The target is a DinB superfamily protein from Planctomycetota, or possibly one domain of it. The site is a largely helical surface bordered by loops, and the binder is an 83-residue minibinder.

Target sequence: MLSSAVAINQFQLAGFQKIAADVPDEVLYKPAAGHQHLPVWVMGHLALTGEMGQQALGGTVAHPDWMPLFAPGSSGEVSTDTGLTKQTMIDAVTGAYAQLQKMALEDATPERLAQPHGIGLFDGSPIQNVGDVITLLLTNHFGFHLAQLSSCRREAGFAPLF

Starting binder sequence: MTEEEKERLLEGAAADQAEAYLELAEINGLDPNDPEDEAKIRELFLVQTDGPYAIVFVGDRPFVVPKERLERAFDEALERRRR

A model of the two together, with the target as the first chain:
């Protein structure tokens, strides 16, 4: 029963599309003031963790090669040699969460949701099962990283004076 | 990490999350000065899990906290943005 989390993520994903579109291509690989995450990393991390959520519901990870770049605990360093564009990242996030929302409504059986998530980051916390993790991905986790991206957008609104 | 350092990091992270949700609301045409819109924004921000708890991230690391911590952060962020 993840319908409330899906509704929240639909709202957040619509906001993401507006925010990400405003982030200039020129800053995609540059850290933002106030935090050190690159916009390309923030979007890649959202996309990859959304795909990992799909895997927990019986799907697959569409971008397994992104694990070293964007997985939880990754360094946050992403080279322009990767060739990842803003449009690629927007499409990846949008696709990952549209599919996760669908699977949360259609494939999230009580048995799957009750399964241990196996994610060490949450050891010792009340986040114990797949259902907790999917809820977190659709709501708080998405919102936190959207905030990082929004900060990048705000900074891009200041014209440099040189 | 000391307990004092952890508390400072949690407070800062909660404040950052609250600011983000107010920005998200504004981008989507919600007015936090309208009581009906404020209630919706607050619901979107505070609905993390069922029950009295919420999640605050320090970096990528989640911490489960009483919802009151996020409610306080939201109230403070709203107060800072009020004209």
């Amino acid at each position: 029963m993840l319908s409330s989390a899906v509704a929240i993520n639909q709202f957040q994903l619509a906001g993401f599309q507006k925010i990400a579109a405003d982030v200039p291509d020129e800053v995609l690989y540059k850290p933002a003031a106030g935090h050190q995450h690159l916009p390309v990393w923030v979007m890649g991390h959202l996309a990859l963790t959304g795909e990992m959520g799909q895997q927990a519901l019986g799907g697959t990870v569409a971008h397994p090669d992104w694990m070293p770049l964007f997985a939880p605990g990754s360094s946050g360093e992403v080279s322009t040699d990767t060739g990842l564009t803003k449009q690629t990242m927007i499409d990846a996030v949008t696709g990952a969460y549209a599919q996760l929302q669908k699977m949360a409504l259609e494939d999230a059986t009580p048995e799957r949701l009750a399964q241990p998530h196996g994610i060490g980051l949450f050891d010792g916390s009340p986040i114990q099962n797949v259902g907790d993790v999917i809820t977190l991905l659709l709501t708080n986790h998405f919102g936190f990283h959207l905030a990082q991206l929004s900060s990048c957008r705000r900074e891009a609104g200041f014209a440099p004076l040189f | 990490m000391t307990e004092e350092e952890k508390e400072r990091l949690l407070e800062g992270a909660a404040a950052d999350q609250a600011e983000a949700y107010l920005e998200l609301a504004e981008i989507n045409g919600l007015d936090p000065n309208d009581p009906e819109d404020e209630a919706k924004i607050r619901e979107l921000f505070l609905v993390q899990t069922d029950g009295p708890y919420a999640i605050v991230f320090v970096g990528d690391r989640p911490f489960v906290v009483p919802k009151e911590r996020l409610e306080r952060a939201f109230d403070e962020a709203l107060e800072r943005r009020r004209r």

At the outset, the binder's first helix lies across the target's F11, G15, F144 and A147. Its second helix and a loop reach the target's I8, while two strands meet the surface around the target's L136 and P126. Every structure here, and every gain or loss in binding, is a computed prediction that no experiment has checked. Each mutant is built on the best design so far, the incumbent, and compared with it.

What does V47A do in the loop after the binder's second helix? Predicted affinity rises, and this mutant becomes the incumbent. Valine rested on the target's I8, which alanine only grazes. Meanwhile, binder Q48 gains a backbone hydrogen bond to target T139, and binder T49 meets target N140. The smaller side chain may let the loop settle more comfortably, although two contacts elsewhere are lost.

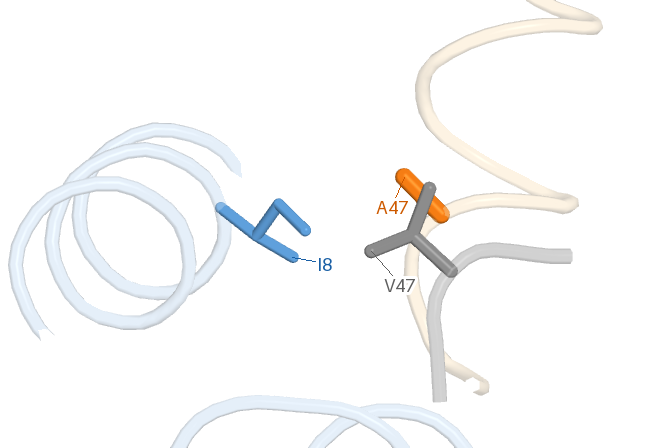
V47A beside target I8, with the old side chain gray, the new one orange and the target's residues blue. The close-ups each come from a single predicted structure, whose polar contacts are dashed; some don't hold up in repeat predictions, and the text doesn't count them.

How does L44A, in the second helix, compare? It is inferior by the score. Alanine still touches the target's F11, as leucine did, but offers the ring much less nonpolar surface, a likely cost. Binder Q48 also loses its hold on target T139.

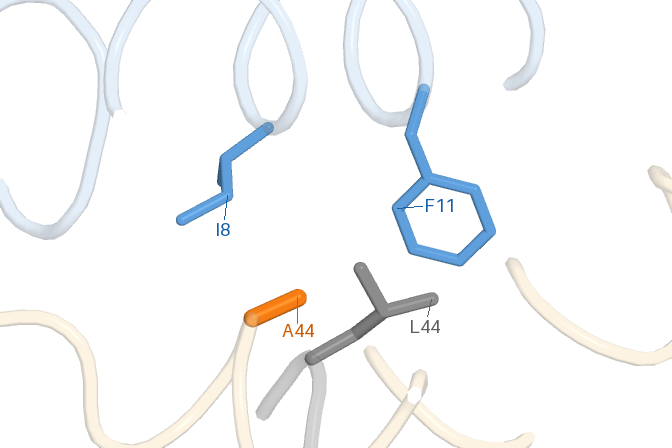
L44A with target I8 and F11.

What follows from Y53R in the first strand? Predicted affinity is essentially unchanged, so the incumbent stays. Tyrosine had no lasting contact with the target, whereas arginine lies against the target's P126. An added contact need not bring an advantage.

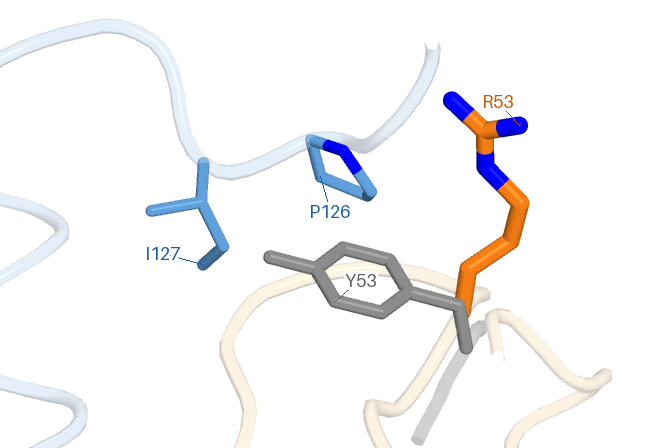
Y53R near target P126 and I127.

What if L44Y in the second helix is combined with Q48A in the following loop? The modelled interface deteriorates sharply. Tyrosine reaches the target's I8 as well as F11. Alanine keeps glutamine's contact with target N140, but loses both the packing and the backbone hydrogen bond with T139. Either the bulky ring or the shortened loop side chain could be responsible.

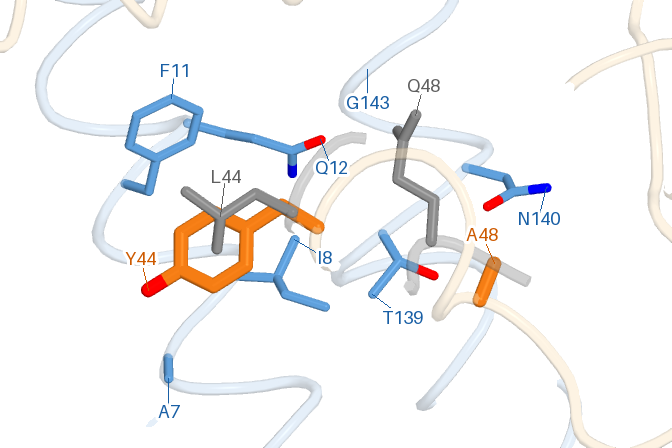
L44Y and Q48A with target I8, F11, T139 and N140.

How does the same loop respond to T49L? This mutant is expected to be a much weaker binder. Threonine lay against the target's N140, while leucine lies against T135 instead. A larger, wholly nonpolar side chain may suit this loop poorly, but the contacts alone do not account for so large a drop.

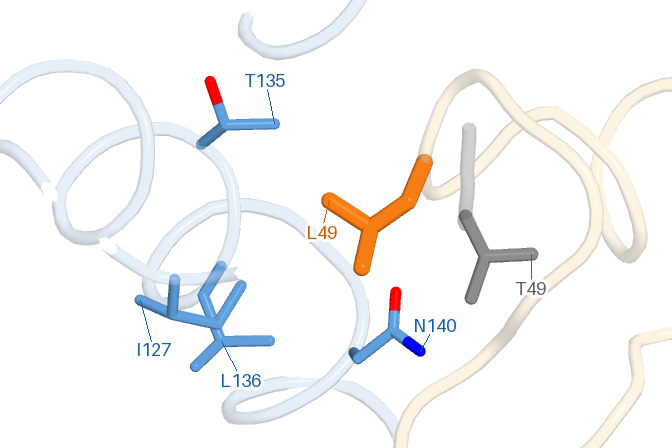
T49L near target T135, L136 and N140.

What happens with L24F in the first helix? Predicted affinity falls steeply. Leucine sat among the target's F11, Q12, G15 and L146, and phenylalanine keeps all four while adding I19. However, binder I27 loses its own contact with I19. The rigid ring probably crowds the space between the helices.

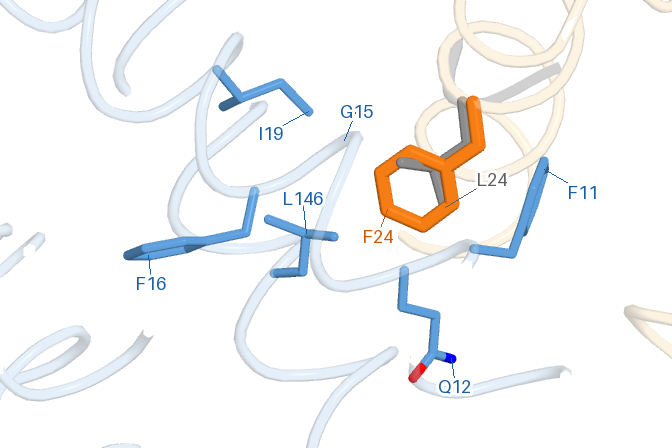
L24F among target F11, Q12, G15, I19 and L146.

What comes of pairing E26H with N28D, both in the first helix? The mutant is far inferior by the score. Binder E26 had touched target F162, and binder N28 had touched target F11, but now the complex cannot be modelled reliably. A negative charge beside F11 could be unfavorable, though the two changes cannot be judged separately.

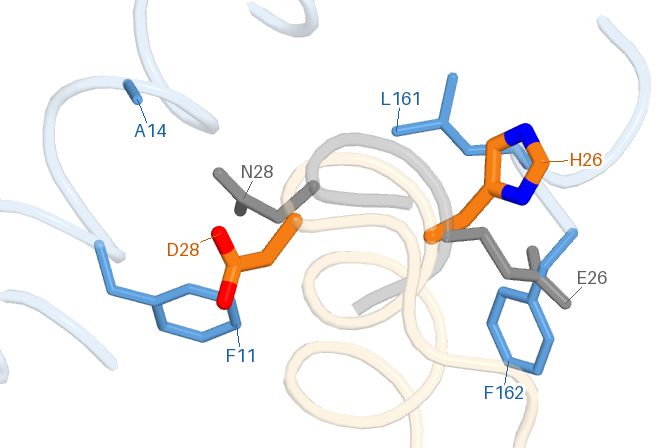
E26H and N28D with target F11, A14, L161 and F162.

And E26Q on its own? The modelled interface deteriorates. Glutamine preserves the contact with target F162 and even adds hydrogen bonds to the backbone of L161 and F162. Those gains leave the result unexplained, although the loss of glutamate's charge may matter.

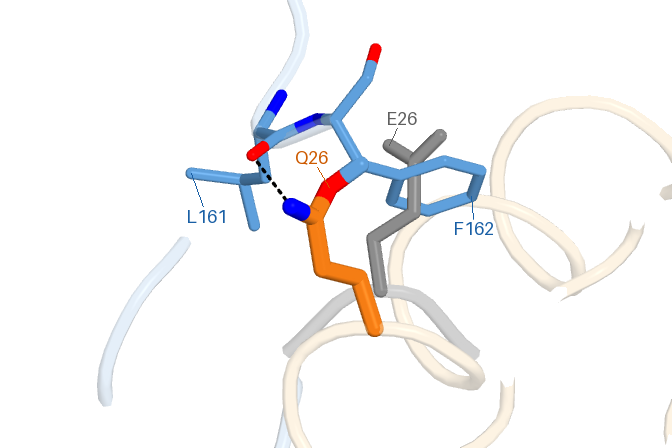
E26Q beside target L161 and F162.

Where does E26D lead? Again, predicted affinity falls. Aspartate retains both the charge and the contact with target F162, but is one carbon shorter. Taken with the glutamine result, this suggests that the position benefits from glutamate's length and charge together.

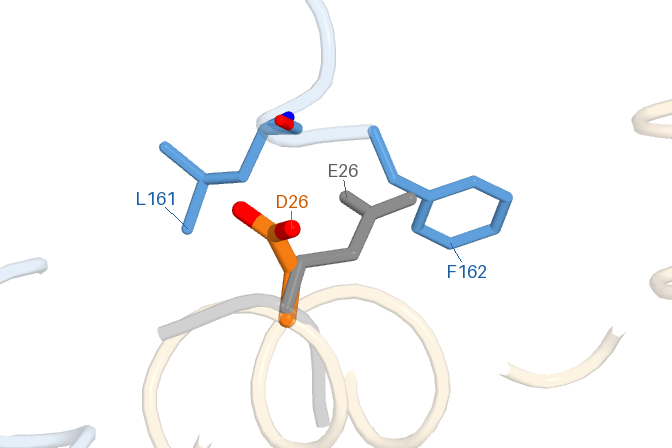
E26D beside target L161 and F162.

What does L24V do in the first helix? It is about level by the score and is not carried forward. Valine gives up the target's Q12 but keeps F11, G15 and L146. Binder N28 gains a hydrogen bond to the backbone of target F11, and binder L30 meets its ring, which may offset the smaller side chain.

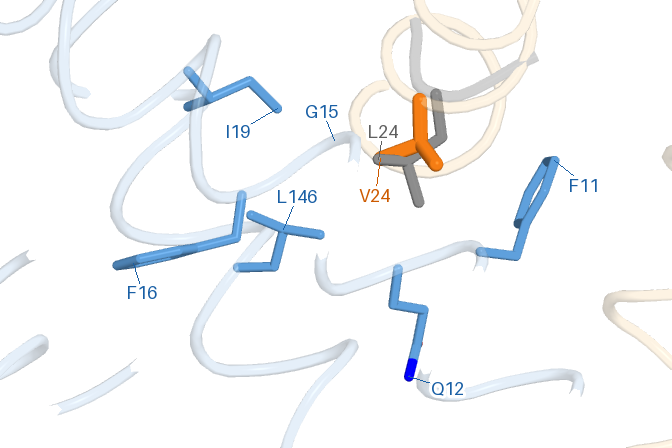
L24V among target F11, Q12, G15 and L146.

How about L24Y at the same position? A much weaker binder is expected. Leucine's contacts with target F11, Q12, G15 and L146 give way to a complex too uncertain to interpret. Since phenylalanine also fared badly, aromatic bulk is the likely problem, and tyrosine brings a hydroxyl to accommodate as well.

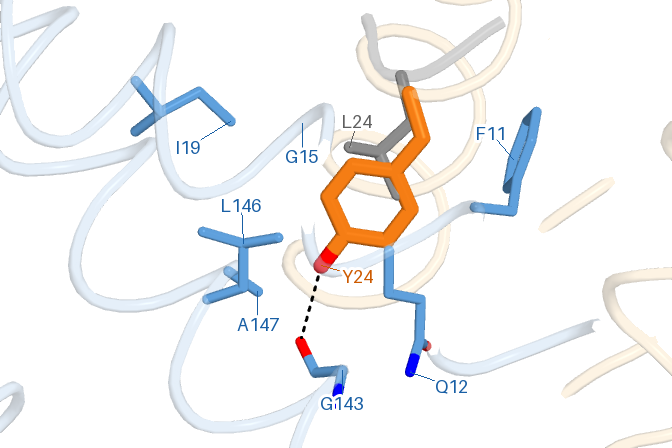
L24Y with target F11, Q12, G15 and L146.

What happens when A20L and L24I enter the first helix together? The pair is inferior by the score. Leucine at 20 extends alanine's contact with target A147 to G143 and L146, and isoleucine at 24 keeps the same four partners as before. Yet binder Q17 loses target F144, and binder I27 loses target I19. The helix may sit differently, but this mutant alone cannot show which change is responsible.

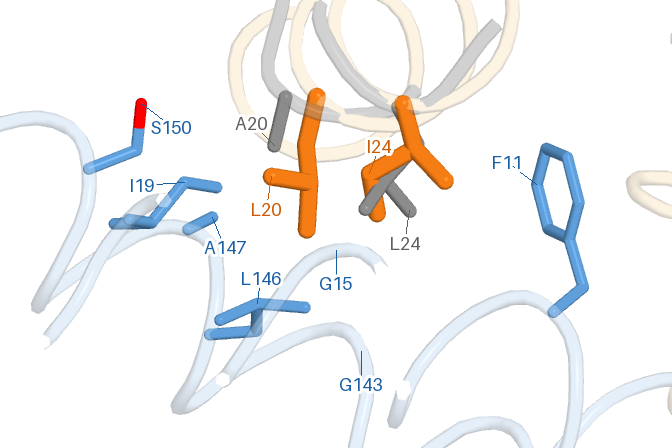
A20L and L24I with target F11, G15, G143, L146 and A147.

What is the effect of E23D, also in the first helix? Predicted affinity falls. Aspartate preserves glutamate's hydrogen bond to target S150 and its salt bridge with R154. Making those bonds with a shorter side chain may pull the helix out of position, which would fit binder A13 losing contact with target F144.

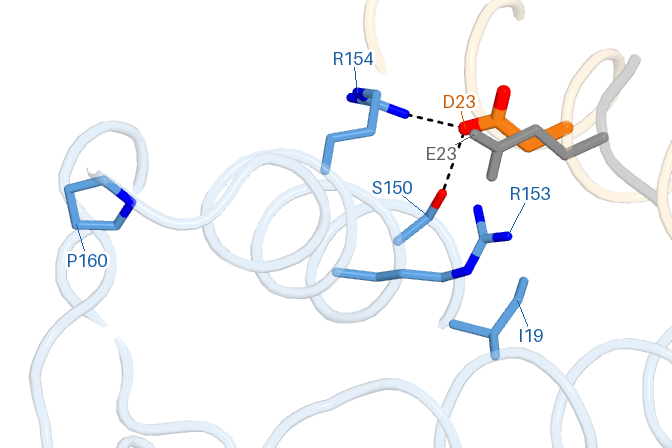
E23D with target S150 and R154.

How does F57Y fare in the first strand? The modelled interface deteriorates greatly. Phenylalanine lay against the target's L136, H141 and F144, whereas tyrosine keeps the last two and trades L136 for N140. The added hydroxyl presumably displaces the ring, or is buried without a good hydrogen-bonding partner.

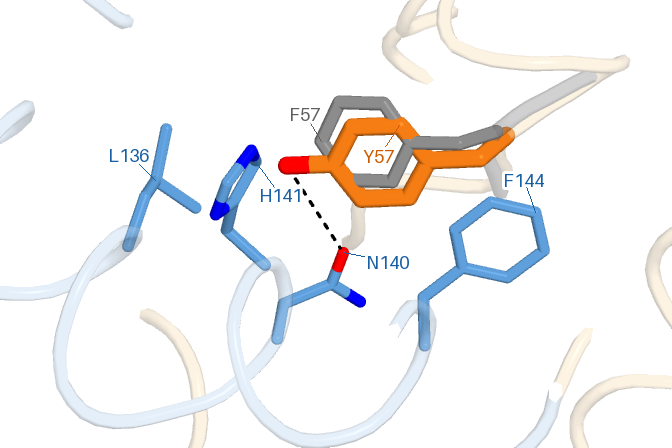
F57Y among target L136, N140, H141 and F144.

Back in the second helix, what does L44Q bring? Predicted affinity falls sharply. Leucine covered the target's F11, but with glutamine no dependable binding arrangement emerges. A polar amide is probably a poor cover for that ring, and the results at this position all fit a preference for a medium-sized aliphatic side chain.

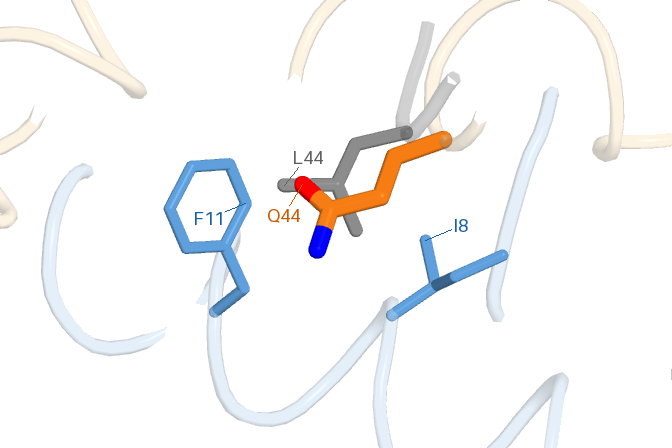
L44Q with target I8 and F11.

What does A20L do by itself? This mutant is expected to be a much stronger binder, and it becomes the incumbent. Alanine touched only the target's A147, while leucine also reaches G143 and L146, plausibly filling the room left by the target's small glycine and alanine. Binder L24 gives up L146, and binder Q17 and N28 gain hydrogen bonds to the backbone of target F144 and F11, respectively. The earlier pairing therefore seems to have suffered from isoleucine at 24, at least alongside L20.

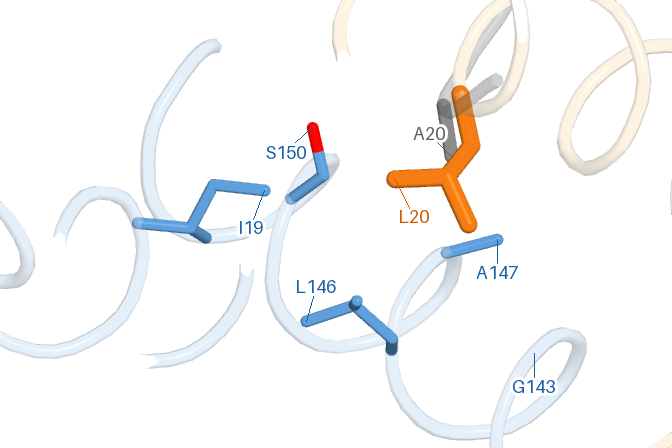
A20L with target G143, L146 and A147.

With L20 in place, what do A14M and Q17L do in the first helix? The modelled interface improves, and both changes are kept. Methionine, like the alanine before it, only brushes the target's F144. Leucine loses glutamine's hydrogen bond to the F144 backbone but still lies against G143 and F144, a surface that should suit a nonpolar side chain. Binder Q48 also gains a hydrogen bond to target N140. Neither change was tested alone, so the gain belongs to the pair.

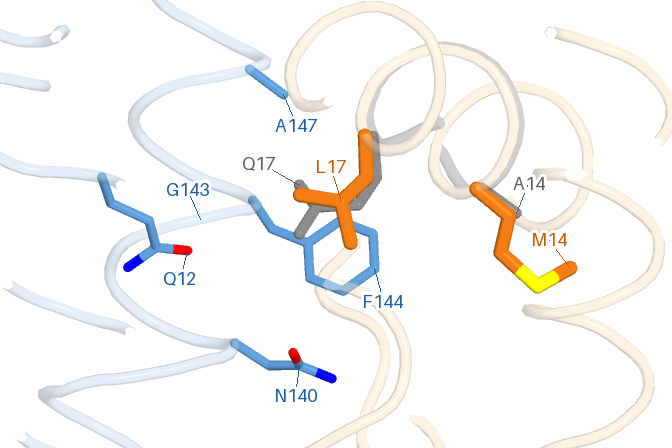
A14M and Q17L with target G143, F144 and A147.

This mutant is the overall best. It carries A14M, Q17L, A20L and V47A, and is far superior to the starting design by the score, with a confidently modelled interface.

Final binder sequence: MTEEEKERLLEGAMADLAELYLELAEINGLDPNDPEDEAKIRELFLAQTDGPYAIVFVGDRPFVVPKERLERAFDEALERRRR

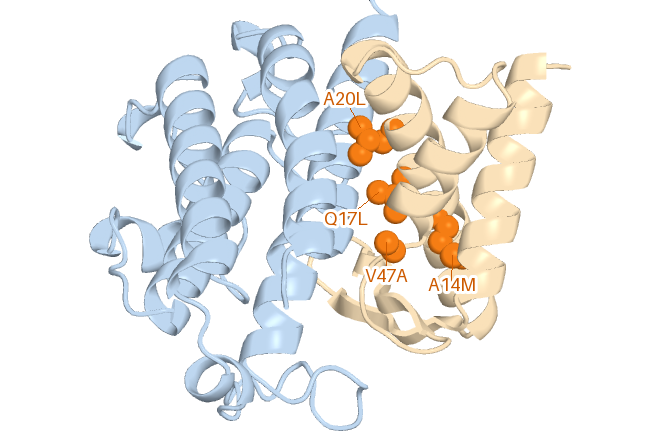
The whole final complex, with the target pale blue, the binder pale orange and the side chains that differ from the start as orange spheres.

So what does this target want from a binder? The predictions favor aliphatic side chains fitted to its helical surface. The clearest case is leucine at binder position 20, against target G143, L146 and A147. Leucine at 17, introduced with methionine at 14, extends that packing to target F144. Around target F11, the predictions favor leucine at binder position 44 and leucine or valine at 24, although valine was tested only before L20 arrived. At 57, they favor phenylalanine against target L136, H141 and F144.

Among the polar positions, the predictions favor glutamate at binder position 23, reaching target S150 and R154, and glutamate at 26. The binder's loop does best with a small alanine at 47, with Q48 and T49 retained. The changes to avoid are aromatic rings at 24, isoleucine there beside L20, a tiny or polar side chain at 44, leucine at 49, a ring hydroxyl at 57, and shortening either glutamate. Throughout, a good fit in size and polarity appears to matter more than simply touching more of the target.